Residue replacements in a minibinder against an endonuclease/exonuclease/phosphatase domain protein

The surface covered by the binder is a greasy, partly aromatic strip bordered by many lysines and arginines, with a few acidic residues at one edge. It belongs to an endonuclease/exonuclease/phosphatase domain-containing protein from Gammaproteobacteria, a member of a fold family whose enzymes typically cut phosphate ester bonds. The binder is an 84-residue minibinder. No binder described here has been made or tested: the structures and the effects on binding are all computed.

Target sequence: MIKSRYSKVESLKIMGLASKQVLGPDINILLWNVFKCGKNGWRDDFLKLMENKDLILLQEAILNSPLDPHFNKSLKHQWIMARSFRNVKTNIETGVKTGSTVTANKHYFAASKHSEPISNTKKMLLATVYPLDTSAQSLLVLNCHIINFVSFKKFRAHLKQVFQTLEHHTGPILLAGDFNTWNGKRLKYFTEQALSFSLQEVEMKRQPRLSHLFQHLDHVYCRGLEIVDALVHTDIHSSDHYPISLSLRTLSPAK
Starting binder sequence: EDPLDGLSSAKRAAAIMLLYGVTAYADELRDANGGDNDDPGSPDVQFVRSLFQFVVEFARSDDPYDTYLAELDRRIAEHRRARQ

This is the structural model for those sequences.
């Protein structure tokens, strides 16, 4: 029954207000697949984790839920959501959601060309562009949730959409999300594509892949930013995915 | 209908692991056939669909993951042996 999808024009939702004018020199980032906010303790964990974050990139994020009041009335972050589908029974909408202390100058989203085989749903990418403290440049941020239960060819087709979005941006890039790189072929292809765009991996201390596979699906790549720190929060269990906190810095100090 | 919607975290994680197995075997079949085969009448396409449906049955059941994993592995092994 749940086959309704949003049109490309209707998928985007903007909520809340930014509190700052530019990003940097320090940029603190939260990356988290929140598992539709369905596990106990999610709200308290999220509120603690988002403290002092400039950018927040969520996958499997929801809207129109009792768990949702913080976005519509935010005075700290502008929230932009690219919605993939709405549950007809519950009215809950699901997609990717990006929060920023700075207003995005530009935004773009795309659904995957192909659908997941059981749910008949698509996965989303969301691109937003922010002014930096180095007044000549803007940061392109991609928040990605990549198609999962499809052939390798269809997986590559979705990643091609992602990297085409990067093609024309000449400034710094943050590429992050849940890339569903659960096997060697997917990981190799994704890594090669990211490196071909001169992106640098933000390396993280991870638990062993065999016993903690979901931790290894989330990746961060950047270009034109200094990598200061990255932490995988293995003490947080309110999602199947551990949250990741990052500290990046603009390469040209503020005036 | 999304059969993964509303599952407990543990049940959803288990269903995802089964789906990885199905997806990996579907890729194996595509490689063996020299590319994509979207013919709905194809025995390989029909078999892969039956494996996705098998995971839906797991999601709706109270049965343990290990039981379904063993049966998934058995079905794949049988199908692989039956193919030339």

On the target, Ile118, Phe149, Trp182, Leu213 and Phe214 form the greasy strip. Lys36, Lys39, Lys153, Lys154 and Lys185 supply positive charge around it, while Glu60 and Asp240 are acidic. The binder's first helix lies along the strip, with Ile16, Leu19 and Tyr20 packing on it. Its N-terminal loop brings Asp2 and Asp5 to the target's Lys36, and Phe52 and Val56 of the second helix rest on Ile118. Each mutant below is compared with the baseline, the best design so far, which at first is the starting binder.

The first mutant combines glutamate 1 to valine with arginine 12 to lysine. Computed binding goes down by a large margin, and the baseline stays. In the baseline, Glu1 only grazes the target, whereas Arg12 packs on the target's Phe35 and forms salt bridges with Glu60 and Asp240. The model finds no reliable placement for the mutant, so its contacts cannot be read and the two replacements cannot be separated.

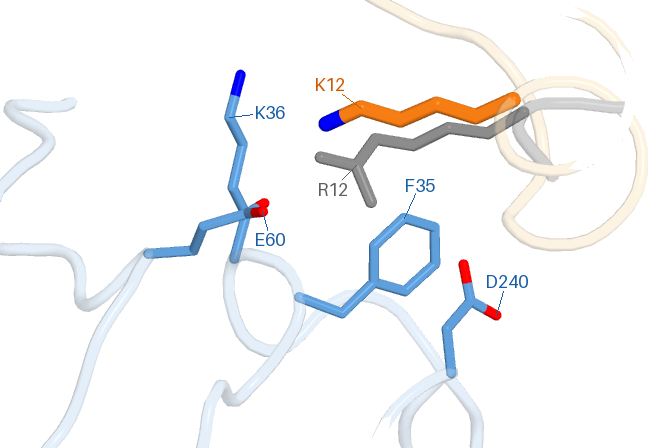
Arginine 12 to lysine, with the variant laid onto the earlier design's pose: old side chain gray, new one orange, and the target's Phe35, Lys36, Glu60 and Asp240 blue. Only one of the repeated predictions is pictured each time, with dashes for its possible hydrogen bonds; only those that persist from model to model count as bonds in the text.

The next mutant carries alanine 13 to glutamate, on the first helix. The modelled interaction stays about as strong, and the baseline is kept. Both side chains pack on the target's Phe214, but the glutamate also places a negative charge near the target's Asp240. That repulsion may cancel whatever the longer side chain adds.

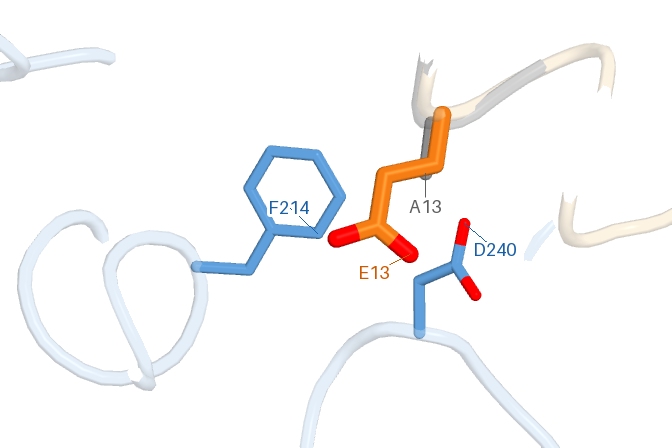
Alanine 13 to glutamate, with the target's Phe214 and Asp240.

Arginine 30 to glutamate, further along the same helix, is tested alone. It is predicted to improve binding, and the mutant becomes the baseline. Arg30 packs on the target's Ser151; Glu30 hydrogen-bonds to that serine and packs on Lys153. A likely reason is charge, since an acid suits a lysine-rich edge better than another base does.

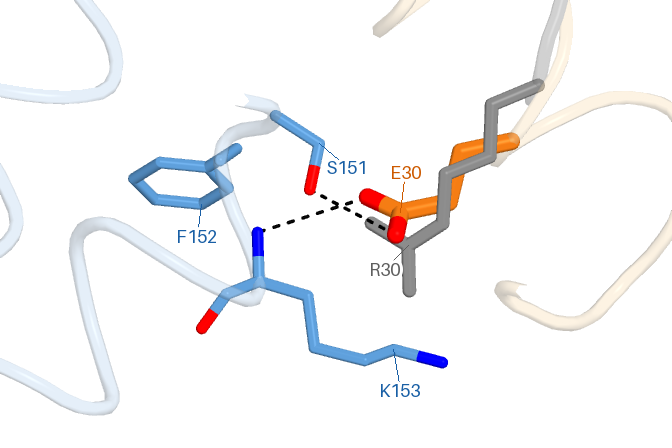
Arginine 30 to glutamate, with the target's Ser151, Phe152 and Lys153.

Aspartate 2 to glutamate and isoleucine 16 to glutamate are then made together. The pair is predicted to weaken binding, so the baseline is unchanged. Glu2 gives up the salt bridge with the target's Lys36 and settles against Ile2 and Lys3, with a hydrogen bond to the backbone of Lys3. Glu16 still packs on Phe149 but no longer on Phe214. A charged side chain is probably a poor match for these two phenylalanines, though the share of each replacement is unknown.

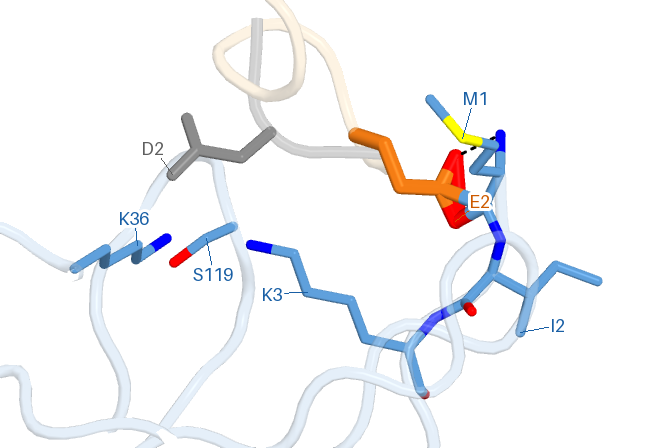
Aspartate 2 to glutamate, with the target's Met1, Ile2, Lys3, Lys36 and Ser119.

Another double mutant has tyrosine 20 to leucine and aspartate 27 to leucine. The modelled interaction gets much weaker, and the baseline remains. Leu20 keeps its packing on the target's Phe149 and Trp182 but loses Leu213. Asp27 packs on Ser151 and Phe152 and hydrogen-bonds to the backbone of Phe152; Leu27 only grazes Phe152 and Asn183. Leucine cannot make that hydrogen bond, which may account for part of the loss.

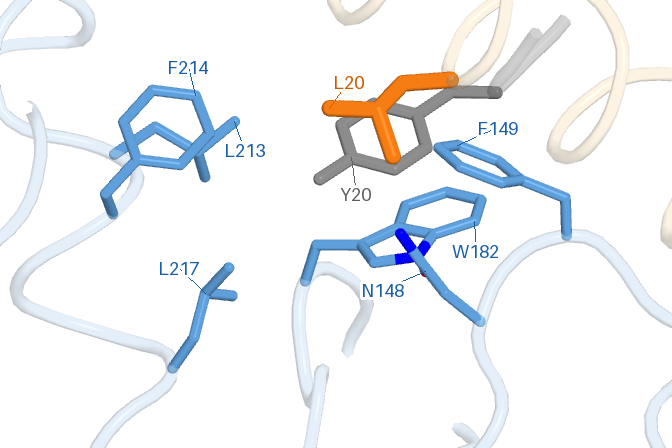
Tyrosine 20 to leucine, with the target's Asn148, Phe149, Trp182, Leu213, Phe214 and Leu217.

Leucine 19 to tyrosine comes with phenylalanine 52 to tryptophan, one on each helix. Together they are predicted to impair binding severely, and the baseline stands. Tyr19 holds on to the target's Phe149 but loses Ile118, while Trp52 still packs on Pro117 and Ile118. Both new side chains are bulkier, so crowding is a plausible cause.

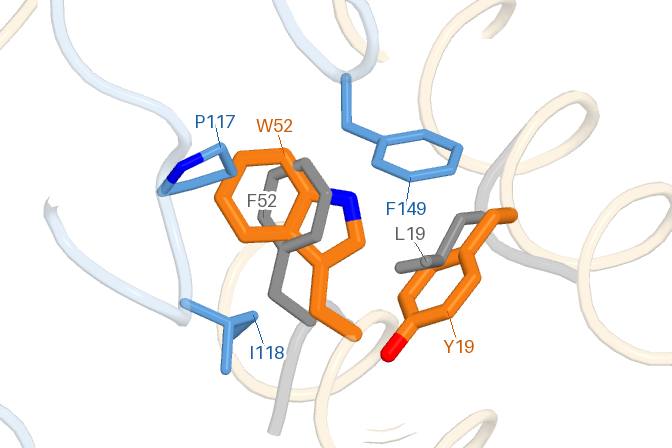
Leucine 19 to tyrosine and phenylalanine 52 to tryptophan, with the target's Pro117, Ile118 and Phe149.

Glutamate 1 to aspartate is a single replacement in the N-terminal loop. Computed binding hardly moves, and the baseline is retained. Glu1 now forms a salt bridge with the target's Lys89, which the shorter Asp1 does not, as it only grazes Met1. That bridge therefore seems to contribute little.

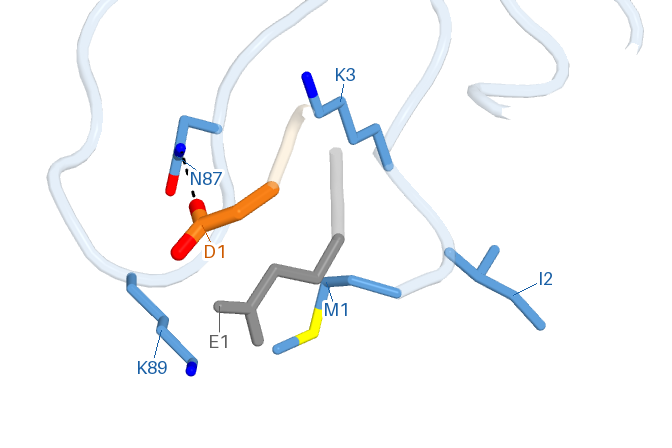
Glutamate 1 to aspartate, with the target's Met1, Ile2, Lys3, Asn87 and Lys89.

In the following mutant, alanine 26 becomes methionine and phenylalanine 52 becomes leucine. The pair is predicted to strengthen binding and is carried forward as the baseline. Ala26 has no steady contact with the target, whereas Met26 packs on Val150, a natural match between greasy side chains. Leu52 keeps the packing of Phe52 on Pro117 and Ile118. The gain cannot be divided between the two.

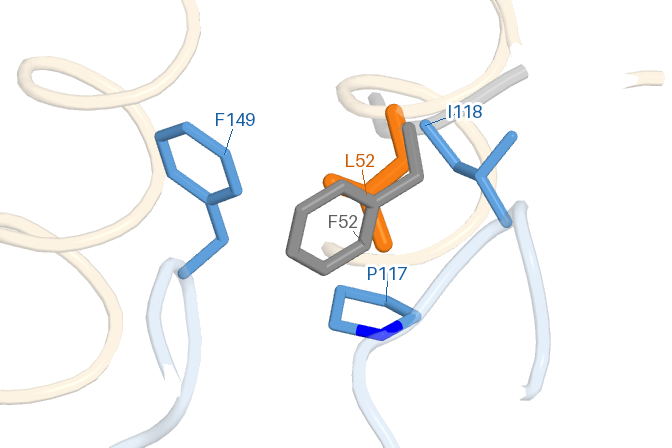
Phenylalanine 52 to leucine, with the target's Pro117, Ile118 and Phe149.

Tyrosine 20 to phenylalanine and leucine 52 to isoleucine follow as a pair. Computed binding drops sharply, leaving the baseline in place. The contacts do not show why: Phe20 still packs on the target's Phe149 and Trp182 and adds Leu213, and Ile52 still packs on Pro117 and Ile118.

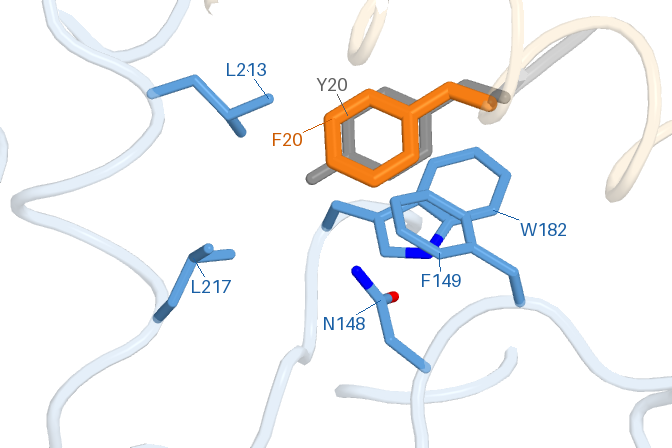
Tyrosine 20 to phenylalanine, with the target's Asn148, Phe149, Trp182, Leu213 and Leu217.

Serine 9 to histidine is combined with tyrosine 20 to leucine. The modelled interaction gets weaker, and the baseline does not change. Ser9 hydrogen-bonds to the target's Lys39; His9 packs on Lys39 and Phe35 instead. Leu20 keeps the packing on Phe149 and Trp182. Nothing in these contacts clearly explains the loss.

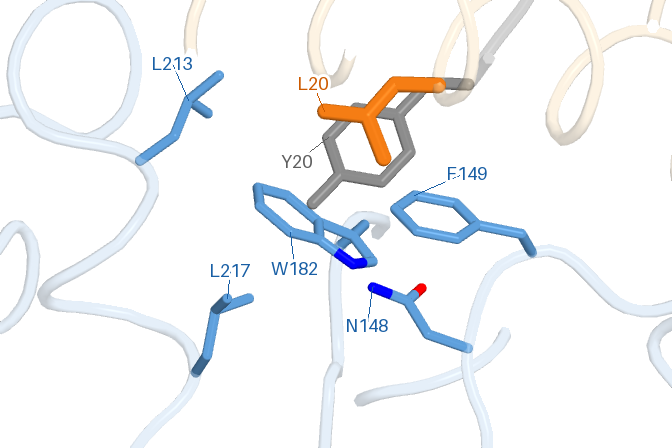
Tyrosine 20 to leucine, with the target's Asn148, Phe149, Trp182, Leu213 and Leu217.

Tyrosine 20 to asparagine is paired with aspartate 38 to asparagine. This mutant is predicted to bind less well, and the baseline holds. Asn20 still packs on the target's Trp182 but loses Phe149, and Asn38 loses the salt bridge that Asp38 makes with Lys154. One side chain is smaller and the other has lost its charge; either change could matter.

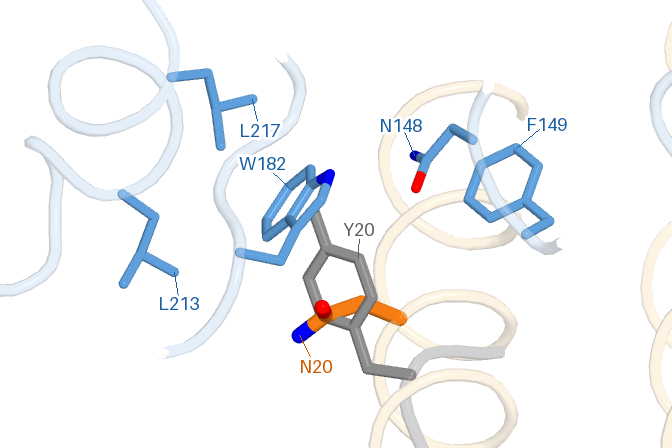
Tyrosine 20 to asparagine, with the target's Asn148, Phe149, Trp182, Leu213 and Leu217.

Glutamate 30 to tryptophan is made alone. It is predicted to weaken binding, so the baseline is kept. Glu30 packs on the target's Lys153, forms a salt bridge with Arg156 and hydrogen-bonds to the backbone of Phe152 and Lys153. Trp30 merely brushes Ser151. The large, uncharged ring probably finds little to pack on at this basic edge.

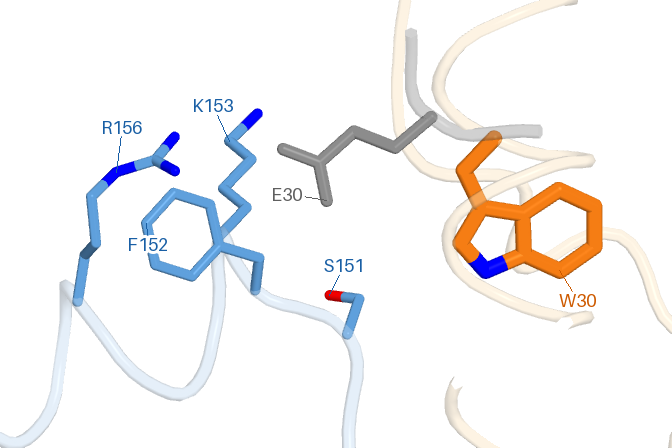
Glutamate 30 to tryptophan, with the target's Ser151, Phe152, Lys153 and Arg156.

Tyrosine 20 to arginine is tested with proline 40 to glutamate. Predicted binding is about level with the baseline, which stays. Residue 40 has no steady target contact before or after. Arg20 loses the target's Phe149 but keeps Trp182, gains Leu213 and hydrogen-bonds to the backbone of Leu213. Its length and polar end may make up for the missing aromatic ring.

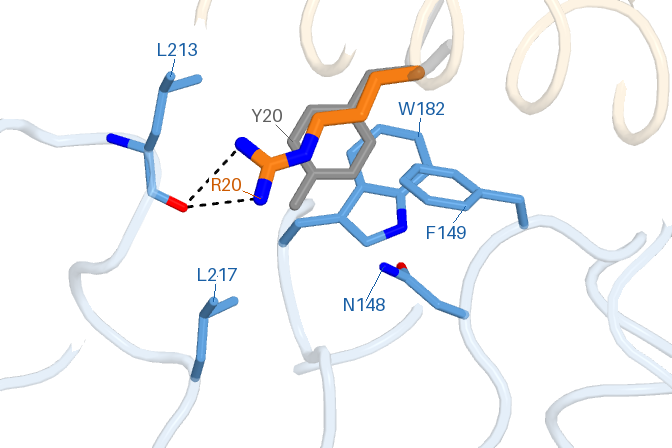
Tyrosine 20 to arginine, with the target's Asn148, Phe149, Trp182, Leu213 and Leu217.

Leucine 19 to histidine and aspartate 27 to asparagine form the next pair. Computed binding falls a long way, and the baseline remains. Leu19 packs on the target's Phe149, while Asp27 forms a salt bridge with Arg186 and hydrogen-bonds to the backbone of Phe152. The mutant has no reliable modelled placement, so its new contacts are unknown. Asparagine does lack the charge needed to pair with Arg186.

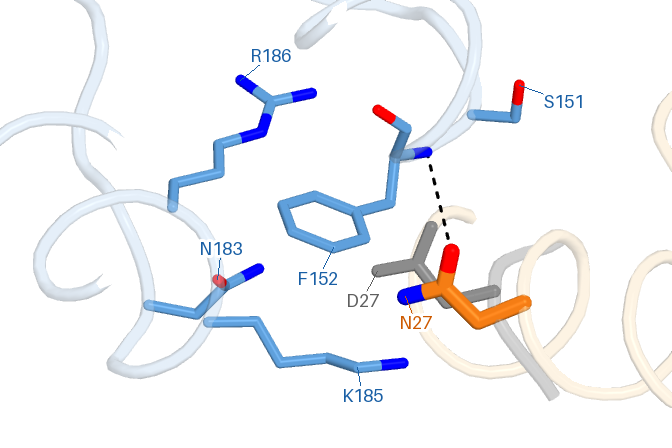
Aspartate 27 to asparagine, with the target's Ser151, Phe152, Asn183, Lys185 and Arg186.

Alanine 24 to glutamate is joined with glutamate 30 to asparagine. The modelled interaction gets stronger, and this mutant becomes the baseline. Ala24 scarcely meets the target's Trp182, whereas the longer Glu24 packs on it. Asn30 gives up the contacts of Glu30 and just grazes Ser151. Elsewhere, Asp27 gains a salt bridge with Lys185. The added reach at position 24 may outweigh what is lost at 30, but the pair does not prove it.

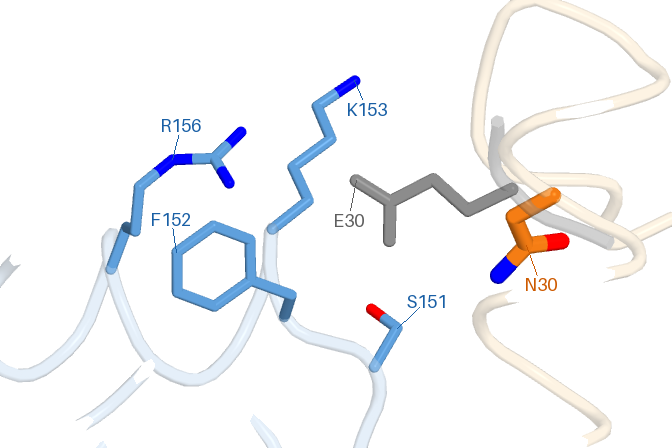
Glutamate 30 to asparagine, with the target's Ser151, Phe152, Lys153 and Arg156.

Aspartate 36 to asparagine accompanies arginine 60 to glutamine. The pair is predicted to impair binding, and the baseline is unchanged. Residue 60 has no steady target contact in either form. Asp36 hydrogen-bonds to the target's Ser151 and packs on Lys153, while Asn36 only grazes Lys153. Losing a negative charge beside a lysine is the likelier cause.

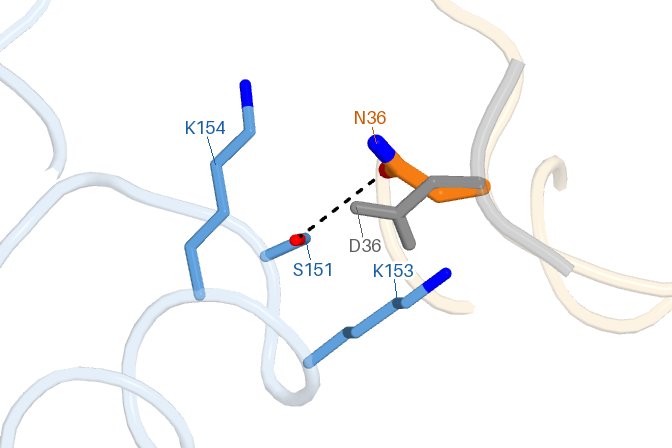
Aspartate 36 to asparagine, with the target's Ser151, Lys153 and Lys154.

Serine 9 to alanine is made with glutamate 24 to methionine. Computed binding goes down, and the baseline stays as it is. Ala9 packs on the target's Phe35 and Lys39, which Ser9 only grazes, and Met24 still packs on Trp182. The direct contacts therefore do not explain the result, although Asp27 loses its salt bridge with Lys185.

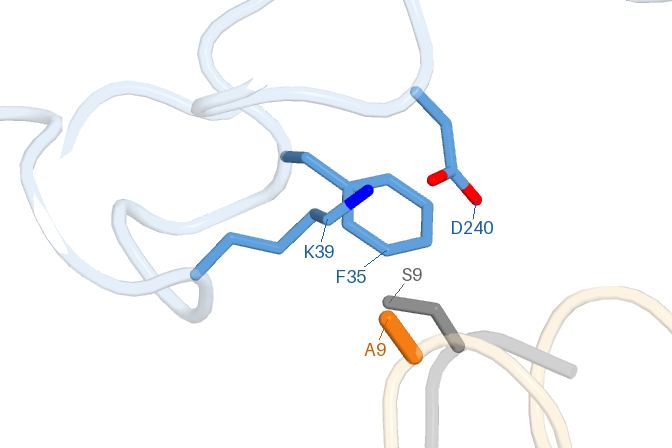
Serine 9 to alanine, with the target's Phe35, Lys39 and Asp240.

The best design overall is thus the mutant with glutamate 24 and asparagine 30, which also carries methionine 26 and leucine 52. It is predicted to bind far more strongly than the starting binder.

Final binder sequence: EDPLDGLSSAKRAAAIMLLYGVTEYMDELNDANGGDNDDPGSPDVQFVRSLLQFVVEFARSDDPYDTYLAELDRRIAEHRRARQ

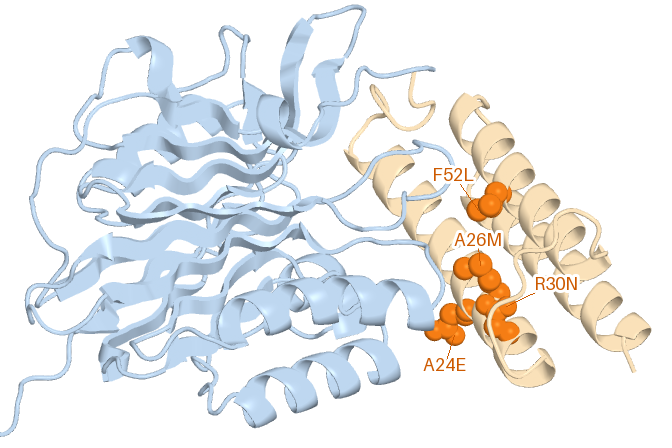
The whole final complex, target pale blue and binder pale orange, with the side chains that differ from the start shown as orange spheres.

Taken together, the predictions favor a binder whose first helix fills the target's greasy strip while acids meet the basic residues around it. Positions 16 and 19 call for greasy side chains of moderate size against Phe149 and its neighbors: glutamate at 16, and tyrosine or histidine at 19, appear only in weakened mutants, always with a second replacement. Position 20 favors tyrosine. Arginine seems tolerated, while leucine, phenylalanine and asparagine all occur in weaker pairs. Methionine at 26 and leucine at 52 arrive together in an improved design, and tryptophan or isoleucine at 52 occurs only in much weaker ones.

For charge, aspartate is the favored choice at 27, facing Lys185 and Arg186, and at 36, beside Lys153. It is probably useful at 38, near Lys154. Arginine at 12 suits Glu60 and Asp240, though its exchange for lysine was never isolated. Position 30 is better as glutamate than as arginine or tryptophan, and asparagine also works there alongside glutamate 24. Positions 1 and 13 are more forgiving, at least toward aspartate and glutamate respectively. What the predictions advise against is bulk forced into the strip, loss of the acids that face lysines and arginines, and trust in contacts alone, since several weaker mutants keep most of theirs.